Biochemist: Which surface of the target, a STAS domain-containing protein from Gammaproteobacteria, is this nanobody modelled to cover?

The target: MTSIERFSEGALSIQETGTETTLTLRFQGKSIVRSANDALLPVILDTMERAAKQSLRLVLDFRGLTYMNSSSFAPIIKVLEKARMGEDHVTIIYSSEQKWQEVSFSALTIFQTQDGRITITGAYHDERTQ

The starting nanobody: EVQLVESGGGLVQPGGSLTLSCAASGFTISNSILAWYRQAPGKKRELVAYINVEGRKTYMKSVKGRFTISRDNAKNSVYLQMNSLRAEDTAVYYCAAFNLDDMRLYWGQGTLVTVSS

In silico complex, binder last:
């Protein structure tokens, strides 16, 4: 499976991978970007548009983040609002093992749909490797 | 202390109307996404309506055209106007606020709405 780097600045990197059904952006490191709507939103929206054209689910995977400043949530909220008003299929994956992610990302469940078009999912690391 | 306090629930006949109110204290709602949820007996809590910081509103299909969410930042309050009520609207209704200043989702304690003859 080929991983494509879509963003690299400071301590943050974003890798894109795809399957026959999904396009995934995996966030790794620390997001301290001060103008996140300028830096991150174009990357996410471009991937969202490509996923929609191919009838794929956009997956935003935040499990590799150890920190995210408040401004980095703005593009995520904008993407979820756009998906809510449209027909896009979006999944947010966050780490339930990181308390800050559980607190902040579980709040995004306000955007979930009952039909599963938009899902917000907490995940755990494999407990056998602890 | 952050609080959301709902009011306006009660017993109403089918076809009737109710206005739910939710007053926030301990924070200002101006930078919050606000929502109403409901939970009927034996069912999962479900989103009824939300209104974002700019005032854009979203409704679940079964209430669109009958329910209206609104916000009044000056009164630090959010409202749900419910018209043409049906038996299936019977539920405990919860106010929720996603406060963008601290990135936390706050919940009220709920107010019961019963639609029955």
């Amino acid at each position: 499976m080929t991983s494509i780097e879509r963003f690299s600045e400071g301590a943050l990197s974003i890798q894109e991978t795809g399957t026959e059904t999904t396009l995934t952006l995996r966030f790794q490191g620390k997001s301290i970007v001060r103008s996140a709507n300028d830096a991150l939103l174009p990357v996410i929206l471009d991937t969202m548009e490509r996923a929609a054209k191919q009838s794929l689910r956009l997956v935003l995977d935040f499990r590799g983040l150890t920190y995210m400043n408040s401004s980095s949530f703005a593009p995520i909220i904008k993407v979820l609002e756009k998906a809510r008003m449209g027909e896009d299929h979006v999944t947010i994956i966050y780490s339930s093992e990181q308390k800050w992610q559980e607190v902040s990302f579980s709040a995004l469940t306000i955007f979930q749909t009952q039909d599963g078009r938009i899902t917000i999912t907490g995940a755990y690391h494999d407990e056998r490797t602890q | 202390e952050v609080q959301l306090v709902e009011s306006g629930g009660g017993l109403v006949q089918p076809g009737g109307s109710l206005t739910l109110s939710c007053a926030a204290s301990g924070f200002t709602i101006s930078n919050s996404i606000l929502a109403w949820y409901r939970q009927a007996p034996g069912k999962k809590r479900e989103l009824v309506a939300y209104i974002n910081v700019e005032g854009r509103k979203t409704y679940m299909k079964s209430v669109k055209g009958r329910f209206t969410i609104s916000r009044d930042n000056a009164k630090n309050s959010v409202y749900l106007q419910m018209n043409s009520l049906r038996a299936e609207d019977t539920a405990v209704y919860y106010c929720a606020a996603f406060n963008l200043d601290d990135m936390r989702l706050y919940w009220g304690q709920g107010t019961l709405v019963t639609v029955s003859s």

Structural biologist: A mostly helical patch with an adjoining loop. All structures and binding effects here are computed, and none has been tested experimentally. Numbering runs sequentially along each chain, without an antibody scheme.

Biochemist: The first round is I33T, in the binder's CDR1 loop. Does it bind less well than the start?

Structural biologist: Yes, it is predicted to bind less well, so I33 stays. Neither version settles into a reliable position on the target, so contacts cannot tell us why.

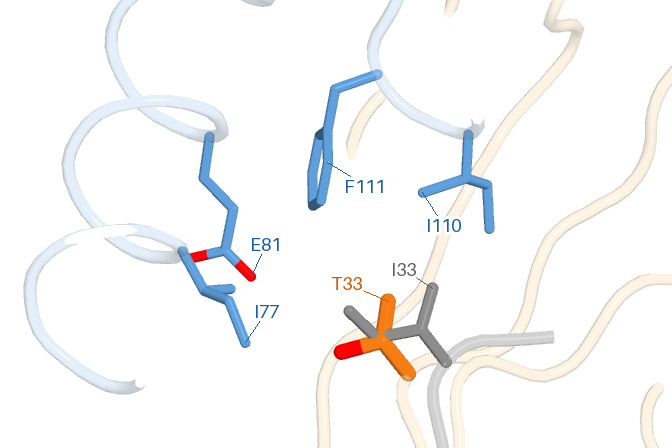
I33T is shown with the old side chain gray, the new one orange, and target I77, E81, I110 and F111 blue. The close-ups each come from a single predicted structure, whose polar contacts are dashed; some don't hold up in repeat predictions, and the text doesn't count them.

Biochemist: F98, in CDR3, has no dependable contacts to go on. Is the F98S version a better binder?

Structural biologist: Yes, far better in the prediction, and it becomes the current lead. S98 hydrogen-bonds to the backbone of target A107 and rests against I110. The rigid phenyl ring may have kept the binder from seating.

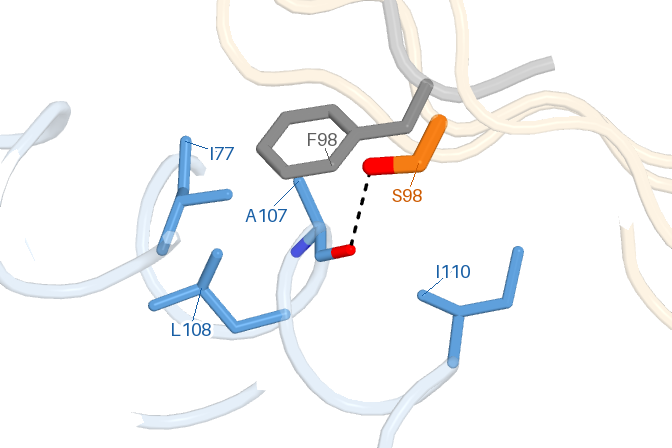
F98S is shown beside target I77, A107, L108 and I110.

Biochemist: S98I replaces that serine, and R104F changes a CDR3 arginine that grazes target V103 and A107. How would you classify the effect on binding?

Structural biologist: Decreased, as computed. I98 contacts target A107 and I110 without the hydrogen bond, and F104 meets target V103. Despite gains elsewhere, binder I33 loses target I110 and binder L100 loses target I77. The loops may sit less comfortably, through either mutation.

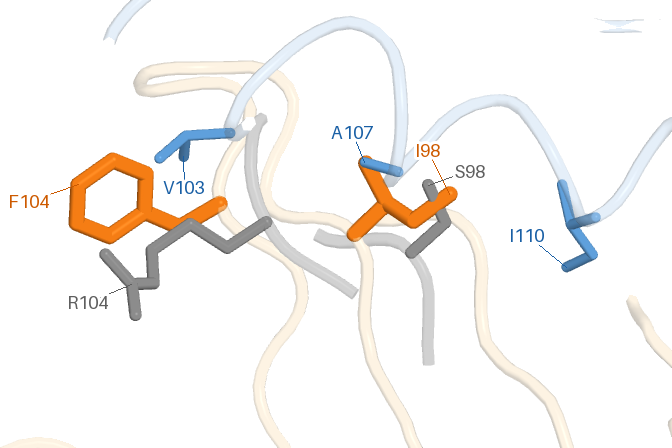
S98I and R104F are shown with target V103, A107 and I110.

Biochemist: In CDR1, S32 has no consistent target contact and L34 only brushes target I110. Would S32A with L34F strengthen the grip?

Structural biologist: Yes, predicted binding strengthens, and both join the current lead. Their own contacts hardly change, but binder T58 gains a hydrogen bond to target R84, and the binder's L47 backbone gains one to target Q114. The benefit may be indirect, through how the nanobody sits.

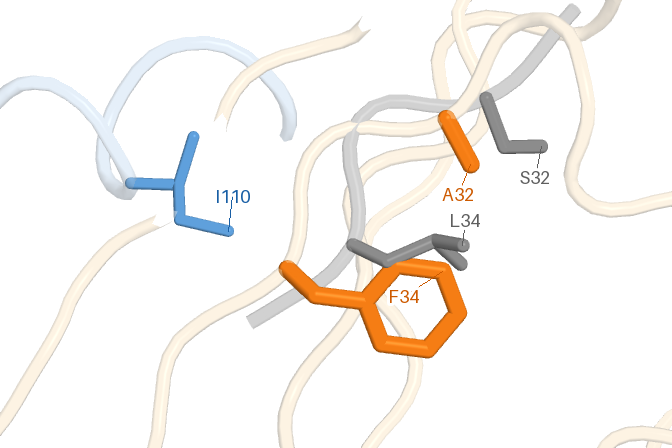
S32A and L34F are shown with target I110.

Biochemist: M103, in CDR3, lies against target F73, S104 and L108. After M103I, does binding go down?

Structural biologist: Yes, sharply in the model. I103 keeps target F73 and S104 but loses L108, while binder L105 picks up target A107. The shorter, branched side chain probably fills this spot less well in the current lead.

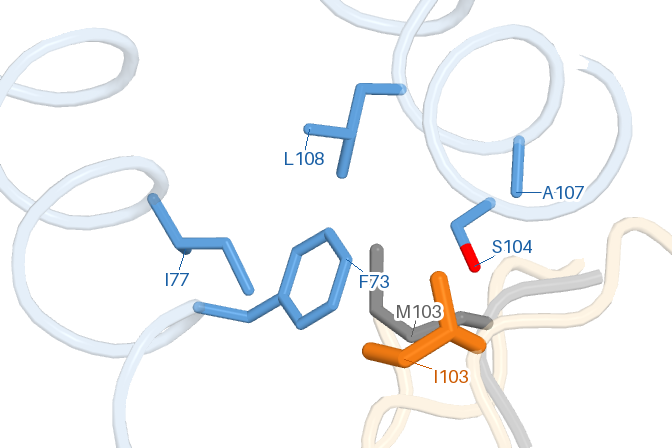
M103I is shown among target F73, S104 and L108.

Biochemist: Binder I33 touches target I110 and F111, while in CDR3, A97 skims I110 and L100 meets I77. With I33M, A97I and L100F, does the binder attach better?

Structural biologist: No, it is expected to attach far less well. M33 keeps its partners and F100 adds target F111, but I97 has no stable contact, and the hydrogen bonds to target R84 and Q114 disappear. The combined bulk may shift the binder.

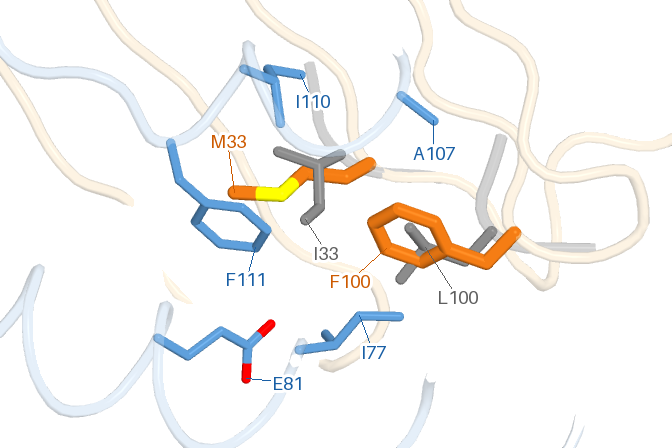
I33M and L100F are shown with target I77, I110 and F111.

Biochemist: A35, in CDR1, sits against target I110, and M103 still covers target F73, S104 and L108. Does the A35V, M103H variant bind less well than the current lead?

Structural biologist: Yes, far less well by prediction, with no trustworthy placement. Valine might crowd a tight spot, or polar histidine might suit the largely nonpolar patch poorly, but there are no contacts to settle it.

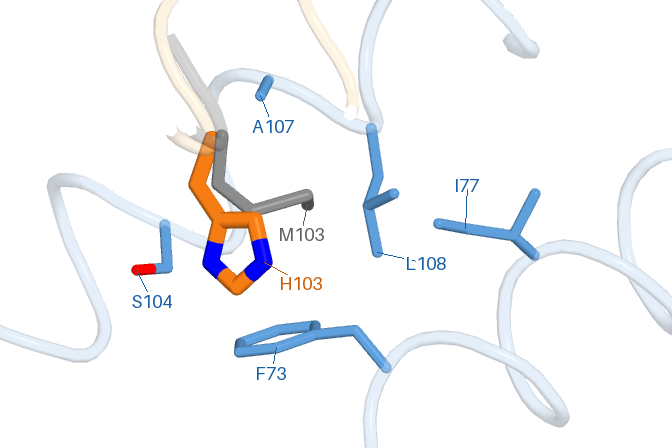
M103H is laid onto the earlier design's pose, near target F73, S104 and L108.

Biochemist: Is the binder better with I33F alone, replacing the isoleucine against target I110 and F111?

Structural biologist: No, it is modelled as a much poorer binder. F33 touches target I77 and I110, giving up F111. Binder Y37 gains a hydrogen bond to the I110 backbone, but binder Y50 leaves target R84, and the bonds to R84 and Q114 go. The ring seems to displace neighbouring parts of the interface.

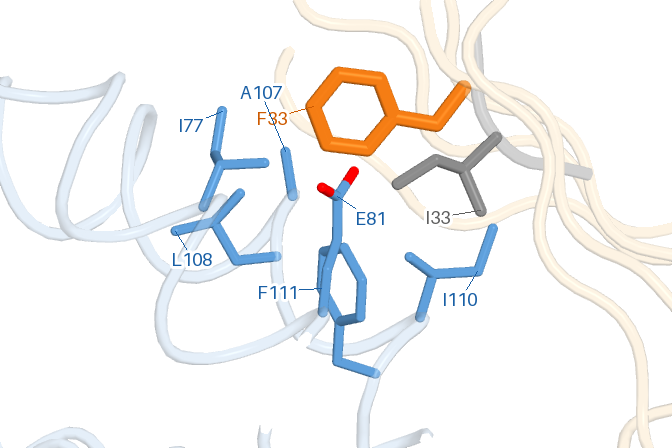
I33F is shown with target I77, I110 and F111.

Biochemist: Y50, in CDR2, leans on target R84 and F111. Is binding increased, decreased or unchanged by Y50M?

Structural biologist: Decreased, according to the prediction. M50 contacts target I110 instead, and the hydrogen bonds to R84 and Q114 are lost again. A flexible chain probably cannot span R84 and F111 as the flat ring does.

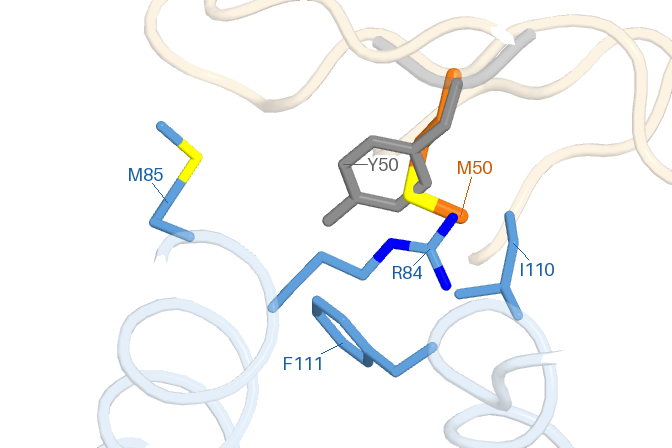
Y50M is shown with target R84, M85, I110 and F111.

Biochemist: T58, in CDR2, hydrogen-bonds to target R84 and touches M85. Binder S98 holds target A107 and I110, and M103 holds F73, S104 and L108. Would T58Y, S98L and M103I together tighten the grip?

Structural biologist: No, computed binding stays roughly where it was, so the current lead stands. Y58 only grazes target R84, I103 again lacks L108, and L98 reaches A107, I110 and F111. Among other rearrangements, binder Y50 swaps target R84 for a hydrogen bond to E81. Since M103I alone is so costly, something in the other two mutations apparently compensates.

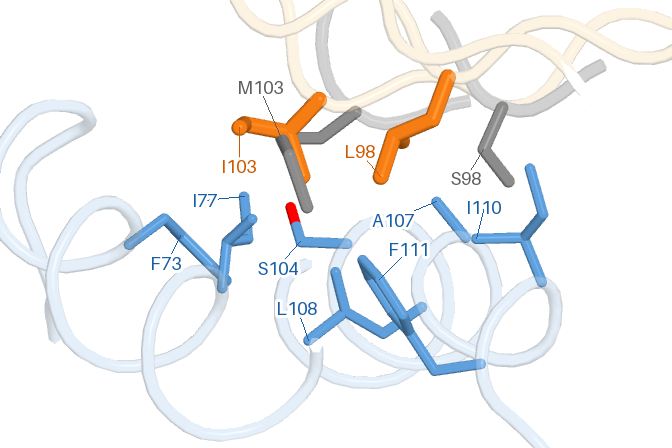
S98L and M103I are shown with target F73, S104, A107, I110 and F111.

Biochemist: Y50W enlarges the ring lying against target R84 and F111. Does binding go down?

Structural biologist: Yes, predicted binding falls steeply. W50 keeps both partners and adds target I110, yet the hydrogen bonds to R84 and Q114 vanish. Being aromatic is evidently not enough, and tyrosine's size or hydroxyl may matter.

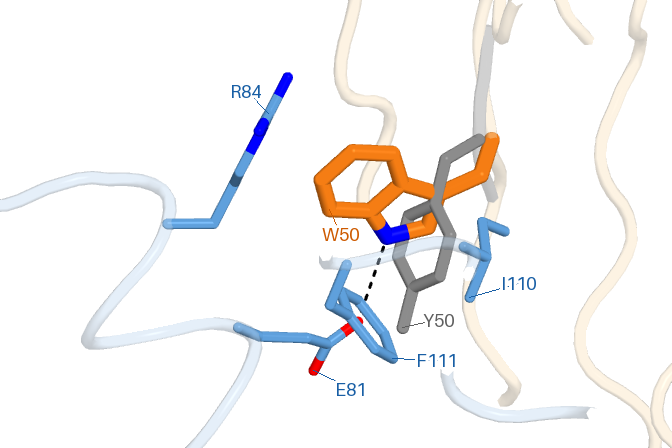
Y50W is shown with the old binder laid onto the new pose, near target E81, R84, I110 and F111.

Biochemist: T58V changes the threonine that bonds to target R84 and touches M85. Does the binder attach better than before?

Structural biologist: No, less well in the model. Valine has a similar shape and keeps target M85, but lacks the hydroxyl for R84, which is the likely cost. The bond to target Q114 goes too.

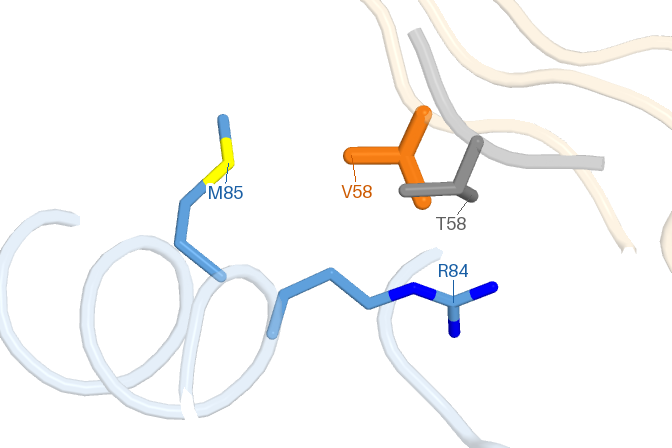
T58V is shown beside target R84 and M85.

Biochemist: R56, in CDR2, rests on target M85. Binder S98 still meets target A107 and I110, and M103 meets F73, S104 and L108. Does the R56V, S98L, M103I variant bind less well?

Structural biologist: No, it is predicted to bind better, and all three enter the current lead. V56 keeps target M85, L98 spans A107, I110 and F111, and I103 keeps F73 and S104. Binder Y50 gains a hydrogen bond to target E81 and binder L105 settles onto A107 and I110, although I33 loses target I110 and the Q114 bond goes. Leucine's wider nonpolar contact may offset M103I, as it may alongside T58Y, but neither S98L nor R56V appears alone.

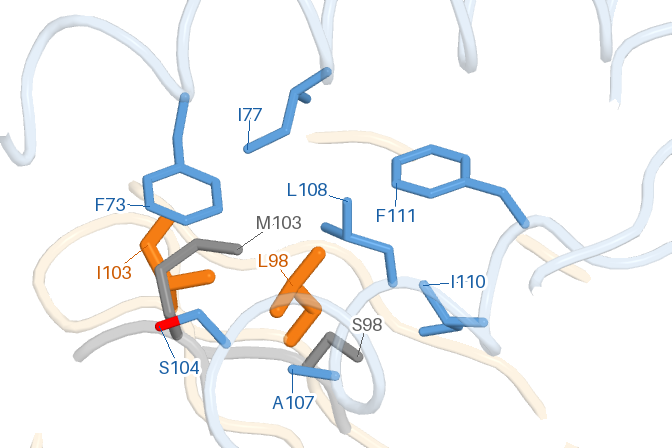
S98L and M103I are shown among target F73, S104, A107, I110 and F111.

Biochemist: In CDR3, L100 covers target I77, and L105 now covers A107 and I110. Is the L100A, L105I version a better binder?

Structural biologist: No, it is computed to be far poorer, and cannot be placed with confidence. Alanine may fall short of target I77, or isoleucine's branching may fit badly, but no contacts are available to check either idea.

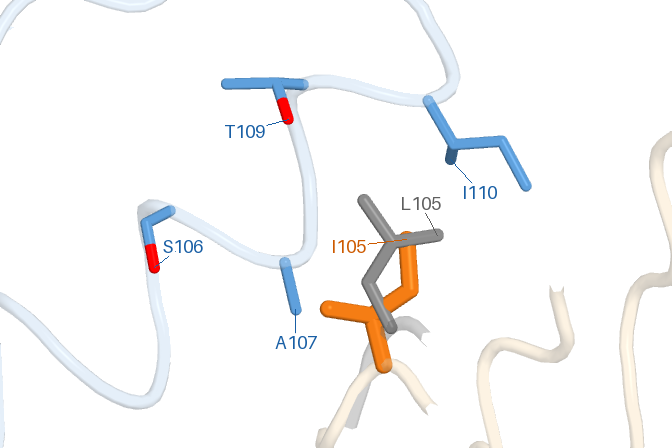
L105I is shown with target S106, A107, T109 and I110.

Biochemist: Binder Y50 engages target E81, R84 and F111, with L105 on target A107 and I110. How would you classify binding after Y50A plus L105K?

Structural biologist: Greatly decreased, by prediction. A50 makes no lasting contact, while K105 keeps target A107, loses I110 and hydrogen-bonds to T109. That new bond probably cannot repay the lost ring and nonpolar packing.

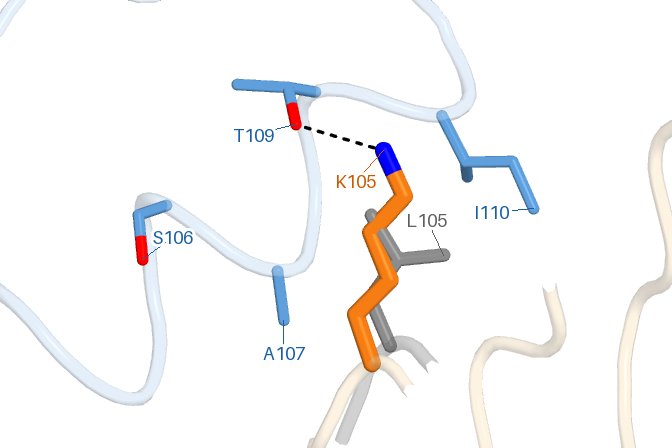
L105K is shown with target S106, A107, T109 and I110.

Biochemist: N52, in CDR2, nestles against target E81 and hydrogen-bonds to it. After N52Y, together with L105Y at the contact with target A107 and I110, does binding go down?

Structural biologist: Yes, modelled binding drops a long way, leaving no credible arrangement to inspect. Two large rings may be hard to accommodate, but neither can be singled out.

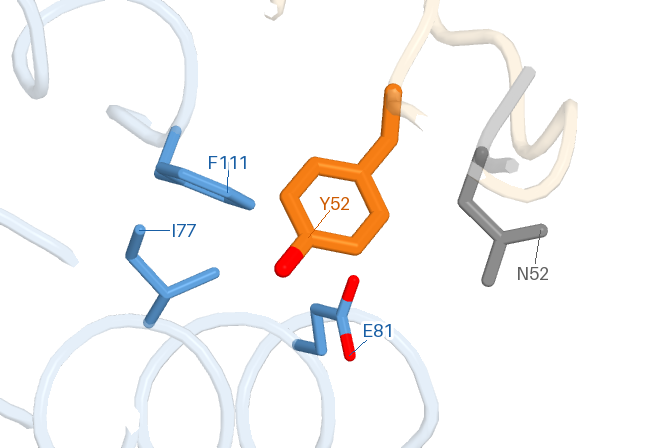
N52Y is shown with target I77, E81 and F111.

Biochemist: Which design comes out best overall?

Structural biologist: The one carrying S32A, L34F, R56V, F98L and M103I relative to the start. It is predicted to bind far better than the starting nanobody, with moderate confidence in its interface.

Its sequence: EVQLVESGGGLVQPGGSLTLSCAASGFTISNAIFAWYRQAPGKKRELVAYINVEGVKTYMKSVKGRFTISRDNAKNSVYLQMNSLRAEDTAVYYCAALNLDDIRLYWGQGTLVTVSS

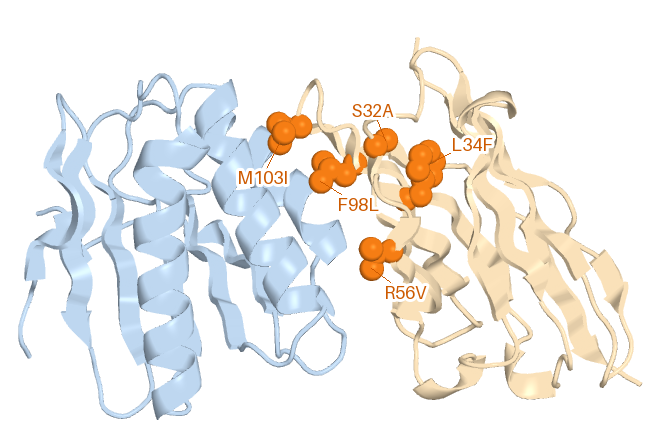
The final complex is shown with the target pale blue, the binder pale orange and side chains that differ from the start as orange spheres.

Biochemist: So what does this target want from a binder?

Structural biologist: The predictions favor aliphatic side chains over its nonpolar patch. Binder L98 and L105 cover target A107 and I110, with little A35 also against I110. Binder I33 and L98 meet target F111, L100 meets I77, and I103 meets F73 and S104. Serine also serves at 98, better than phenylalanine, but beside it methionine is favored over isoleucine at 103.

At the polar edge, they favor hydrogen-bonding groups: binder Y50 and N52 for target E81, with the tyrosine ring against R84 and F111, and threonine over valine at 58. Binder V56 covers target M85.

They disfavor threonine or phenylalanine at 33, methionine or tryptophan at 50, and the combinations that replace A35, N52, L100 or L105. Extra bulk can add a local contact while costing hydrogen bonds elsewhere, so each side chain is best judged together with its neighbours.